# Designing a minibinder against a CHY-type domain-containing protein

Target sequence: MKNIHDTPVFGSLVDDKTRCSHYHGPSDIIAILFPCCQRFYPCYKCHEEHSDHPLLKWKKQAFDSKAILCGECGSTLTIHEYVSHSACPTCHASFNPGCKLHYPVYFEWPIETVEE

Starting minibinder: MNVDEMSPREVVLEVLRLIKEDPEDFLDVYREEFGEDAARGMAEILAEFLDADNLEDIADSFADYDPELFREFLRRLRARRGQ

All structures and binding effects here, however plausible, are predictions rather than measurements.

## Helix 3 and the region after helix 4

What does E44L do in binder helix 3, where the glutamate rests against target P110?

Result: Predicted affinity is about the same, so the starting design remains the running best. Leucine keeps P110 and reaches target V114, to no evident benefit.

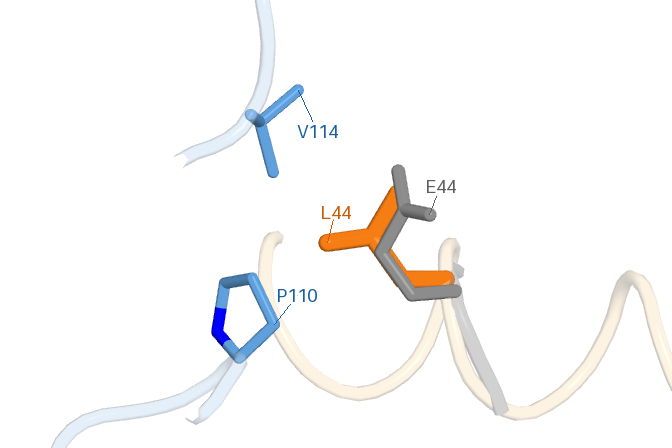
E44L beside target P110 and V114, with the old side chain gray, the new one orange and target residues blue. Here and below, any dashes link polar atoms that lie close in one sampled model; only those that persist from model to model count as bonds in the text.

Binder loop residue D66 hydrogen-bonds to target Y23 and forms a salt bridge with target K45. What follows from D66S?

Result: Predicted affinity is higher, and this candidate becomes the running best. The binder shifts, leaving serine only grazing the target. Binder E72 takes over the salt bridge and binder F73 meets target L101, while binder S61 and Y65 lose some contacts. The gain probably comes from this new seating.

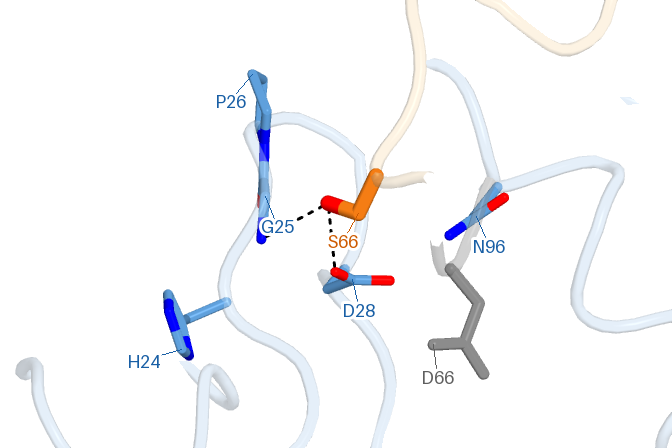
D66S near target G25, D28 and N96, with the old binder laid onto the new pose.

E72, in binder helix 5, now bonds to target Y23 and K45. How does E72A fare?

Result: The calculation disfavors it, so E72 stays. Alanine makes no steady contact, and binder F73 loses target L101. The glutamate's polar bonds likely hold this helix in place.

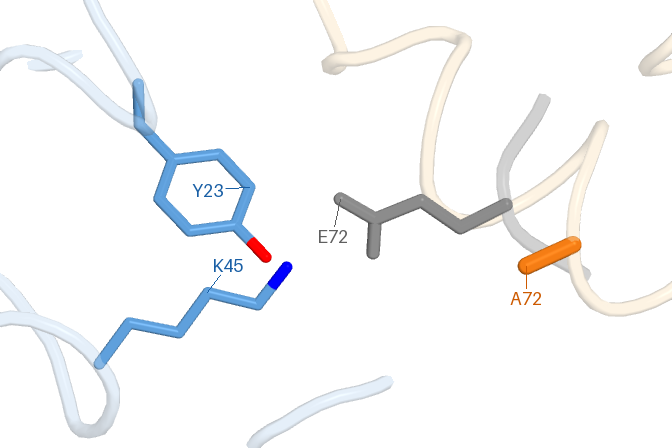
E72A with target Y23 and K45.

## The surface from target P97 to P110

Binder I45, in helix 3, lies against target K100, P104 and W109. What happens with I45K?

Result: Predicted affinity is far lower, and the mutation is dropped. The binder cannot be placed reliably, plausibly because a positive charge suits neither the nonpolar rings nor the neighboring target lysine.

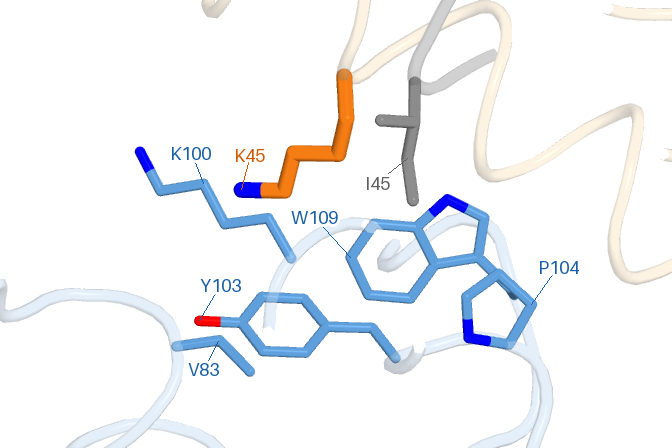
I45K with target K100, P104 and W109.

What about F62Y in binder helix 4, whose ring covers target P97 and G98?

Result: This mutation is predicted to stabilize the complex and joins D66S in the running best. Tyrosine keeps the same partners, and binder E72 settles against target Y23. No hydrogen bond from the added hydroxyl appears, so the cause is uncertain.

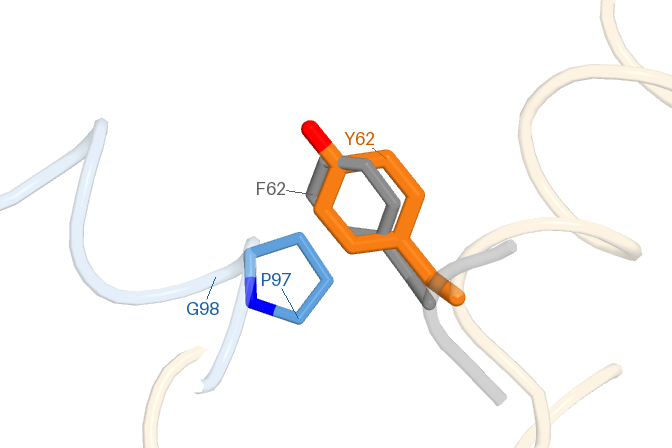
F62Y with target P97 and G98.

In binder helix 2, Y30 hydrogen-bonds to the backbone of target L101. What is the effect of Y30H?

Result: The calculation strongly disfavors this candidate, and Y30 stays. Histidine only brushes L101, probably being too short to make the bond.

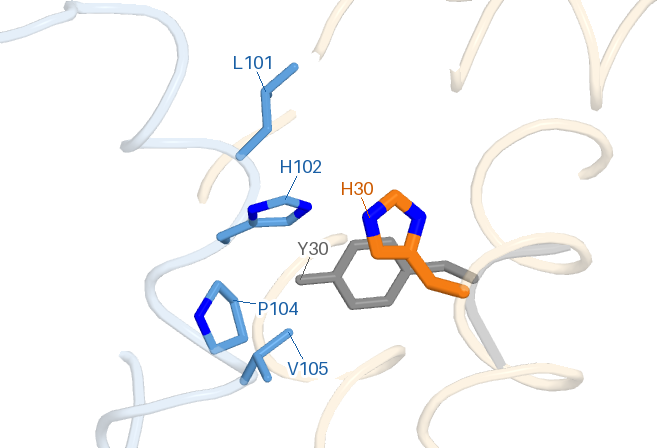
Y30H with target L101, H102 and P104.

How does I45N fare, replacing the binder isoleucine beside target K100, P104 and W109 with a neutral amide?

Result: It is predicted to destabilize the complex greatly and is set aside. Again no reliable binding arrangement emerges, suggesting that this site needs a nonpolar side chain, not merely an uncharged one.

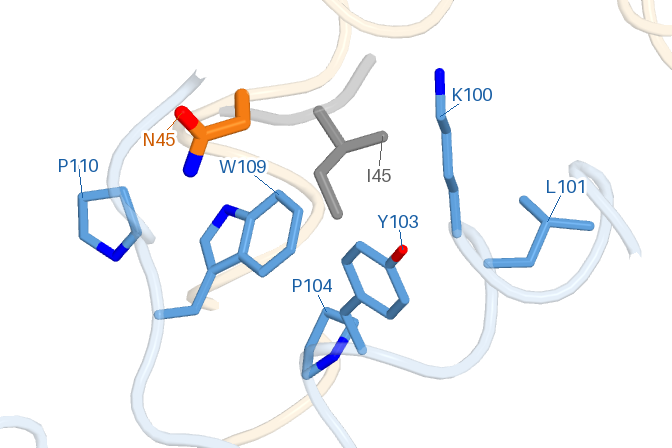
I45N with target K100, P104 and W109.

Binder E44 still touches target P110. What does E44I do?

Result: Predicted affinity is much lower, so E44 remains. Isoleucine keeps P110, and the contacts do not explain the loss. Leucine was tolerated earlier, so branching next to the backbone, which helices accommodate less well, may be responsible.

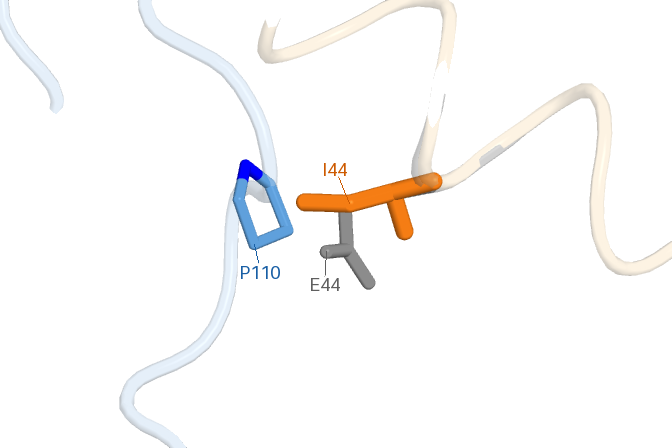
E44I with target P110.

## Around target H102 and P104

L69, in binder helix 5, contacts target L101 and H102. What comes of L69I?

Result: The calculation strongly favors it, and the running best now carries D66S+F62Y+L69I. Isoleucine keeps both partners and adds target Y23 and C99. Moving the branch apparently fits the same hydrophobic bulk more snugly into this site.

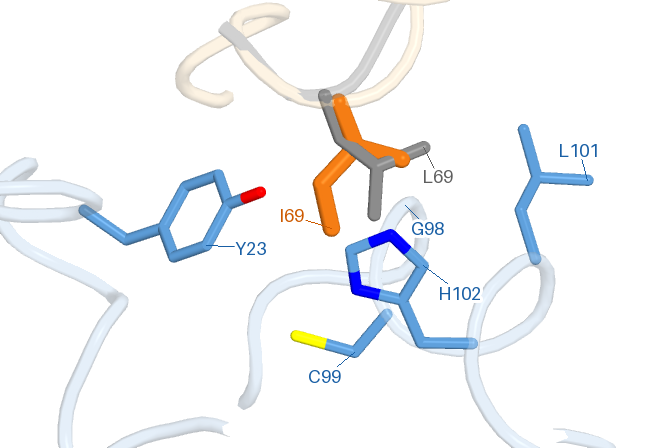
L69I with target Y23, C99, L101 and H102.

Binder A38, in helix 3, sits against target P104. What happens with A38L?

Result: Predicted affinity is far lower, and alanine is kept. Leucine adds target K57 and V105, and binder Y65 reaches target S94, but the extra bulk probably disturbs a close fit over the proline.

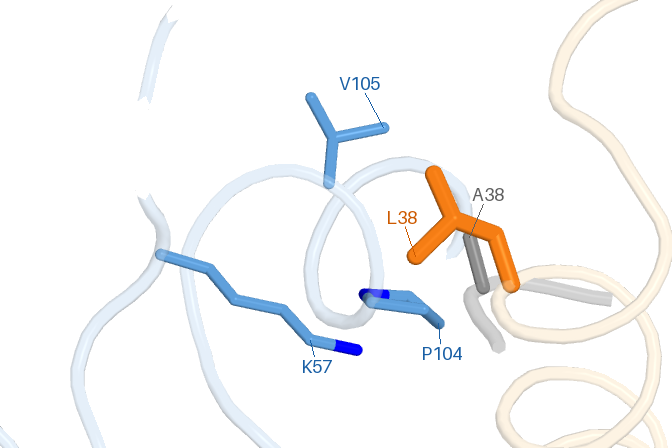
A38L with target K57, P104 and V105.

In binder helix 2, F34 leans on target Y44 and V105. How does F34L compare?

Result: The calculation finds little difference, leaving the running best unchanged. Leucine holds both partners, although binder M42 loses target P104. An aromatic ring seems dispensable here.

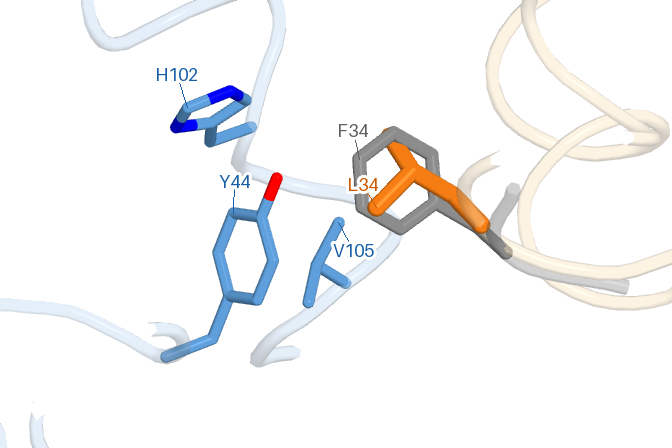
F34L with target Y44, H102 and V105.

Binder D37, in helix 3, only skims target K57. What does the longer acid of D37E do?

Result: Predicted affinity hardly moves, and D37 stays. Glutamate forms a salt bridge with K57 but also approaches target E108, so attraction and repulsion may cancel.

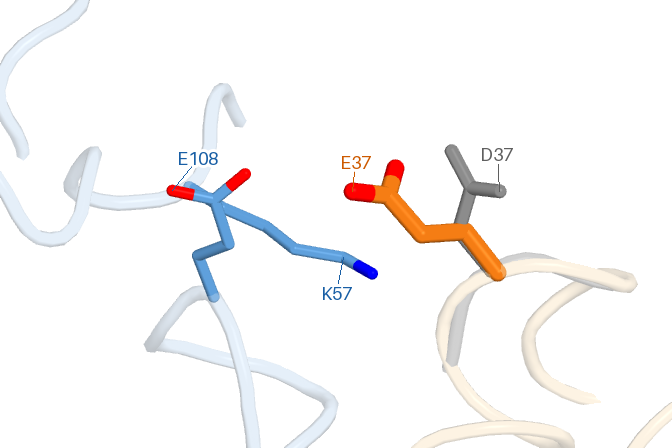
D37E with target K57 and E108.

What about G41W in binder helix 3, where glycine makes only glancing contact with target P104 and W109?

Result: A large destabilization of the complex is predicted, so glycine remains. Tryptophan spreads over target Y103, P104 and F107 through P110, and binder R40 and E44 meet W109. However, binder I45 loses target K100 and W109, and binder E44 loses P110. The ring likely wedges the helix out of its preferred position.

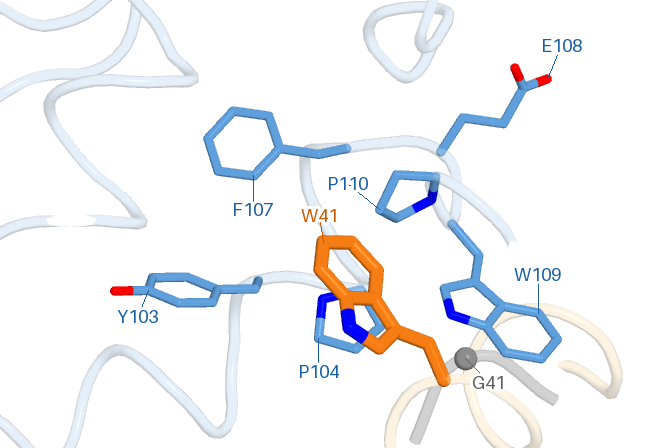
G41W with target Y103, P104, F107, E108, W109 and P110.

What follows from F34R, at the binder phenylalanine touching target Y44 and V105?

Result: It is heavily disfavored by the calculation and is not kept. Arginine retains both partners, but binder S66 loses a backbone hydrogen bond to target N96. Since leucine was tolerated, the likely problem is charge on a nonpolar patch.

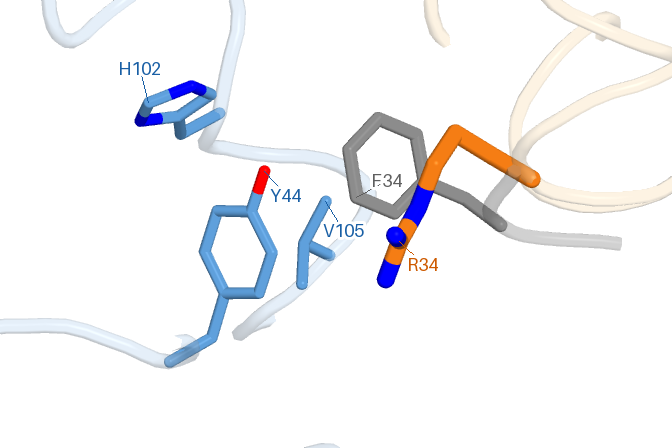
F34R with target Y44, H102 and V105.

## Beside target N96 and W109

The backbone of binder loop residue S66 hydrogen-bonds to target N96 in the running best. How does S66R fare?

Result: Predicted affinity is lower, so serine stays. Arginine preserves that bond, hydrogen-bonds to target H24 and touches target G25, which leaves the loss unexplained by contacts. With aspartate also behind serine, a small neutral residue may suit this loop best.

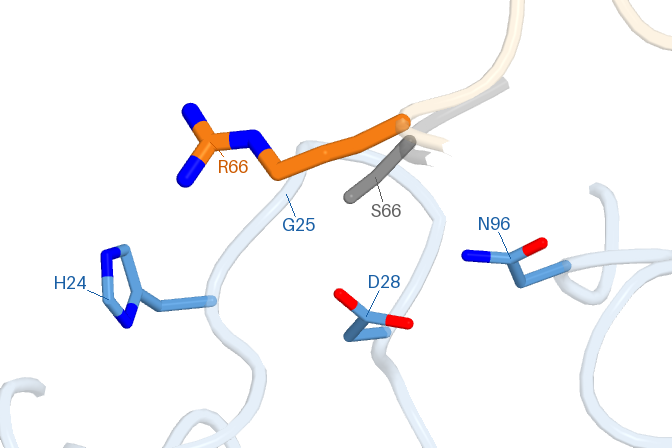
S66R with target H24, G25, D28 and N96.

What does E44R do, reversing the charge of the binder residue next to target P110?

Result: The calculation is essentially indifferent, and the mutation is not carried forward. Arginine still touches P110, so charge appears to matter little here.

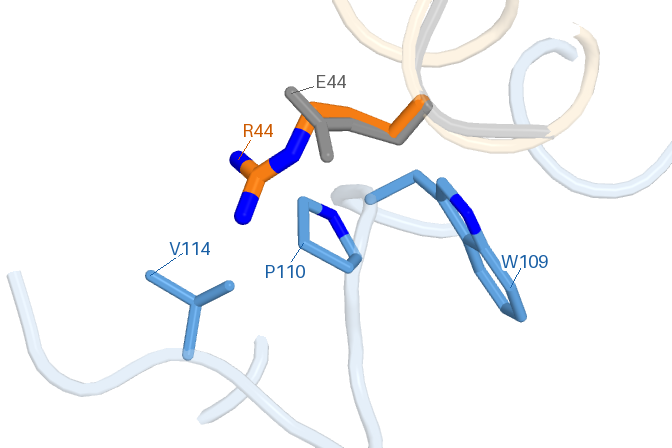
E44R with target W109, P110 and V114.

What happens when I45V shortens the binder side chain against target K100, P104 and W109?

Result: Predicted affinity is about level, and the running best keeps isoleucine. Valine maintains the same contacts, presumably preserving the nonpolar surface that lysine and asparagine lack.

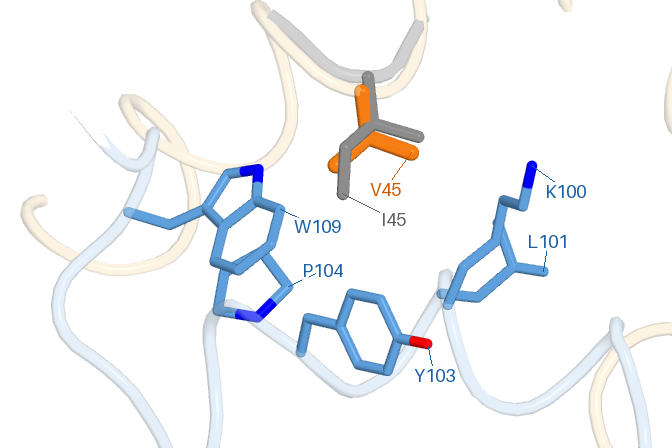
I45V with target K100, P104 and W109.

## What the target wants from a binder

The best design overall carries D66S+F62Y+L69I. Its predicted affinity is far higher than that of the starting design, and its interface is modelled with confidence.

Final sequence: MNVDEMSPREVVLEVLRLIKEDPEDFLDVYREEFGEDAARGMAEILAEFLDADNLEDIADSYADYSPEIFREFLRRLRARRGQ

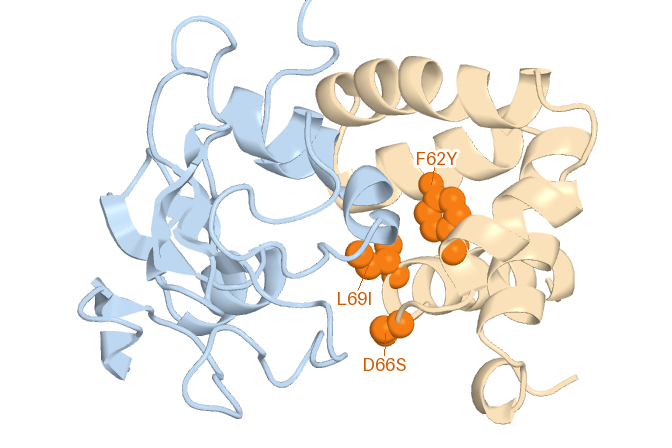
The final complex, with the target pale blue, the binder pale orange and the side chains that differ from the start as orange spheres.

The predictions favor a largely hydrophobic face over the target's stretch from P97 to W109. Binder I69 fits among target Y23, C99, L101 and H102, and binder M42, F49, F70 and F73, none of them varied, also surround target L101. Binder position 45 calls for isoleucine or valine against target P104 and W109, and position 34 for phenylalanine or leucine against target Y44 and V105. At binder position 62, tyrosine is preferred to phenylalanine over target P97 and G98.

Polar bonds complete the modelled interface. Binder Y30 reaches the backbone of target L101, binder E72 holds target Y23 and K45, and the untested binder E48 pairs with target K100. Serine is favored at binder position 66, while position 44 accepts glutamate, leucine or arginine.

The calculations argue against polar or charged side chains at binder position 45, arginine at 34 or 66, isoleucine at 44, and shortening Y30 or E72. They also favor keeping binder A38 and G41 small where helix 3 passes target P104, since bulkier residues there add contacts yet sharply lower predicted affinity.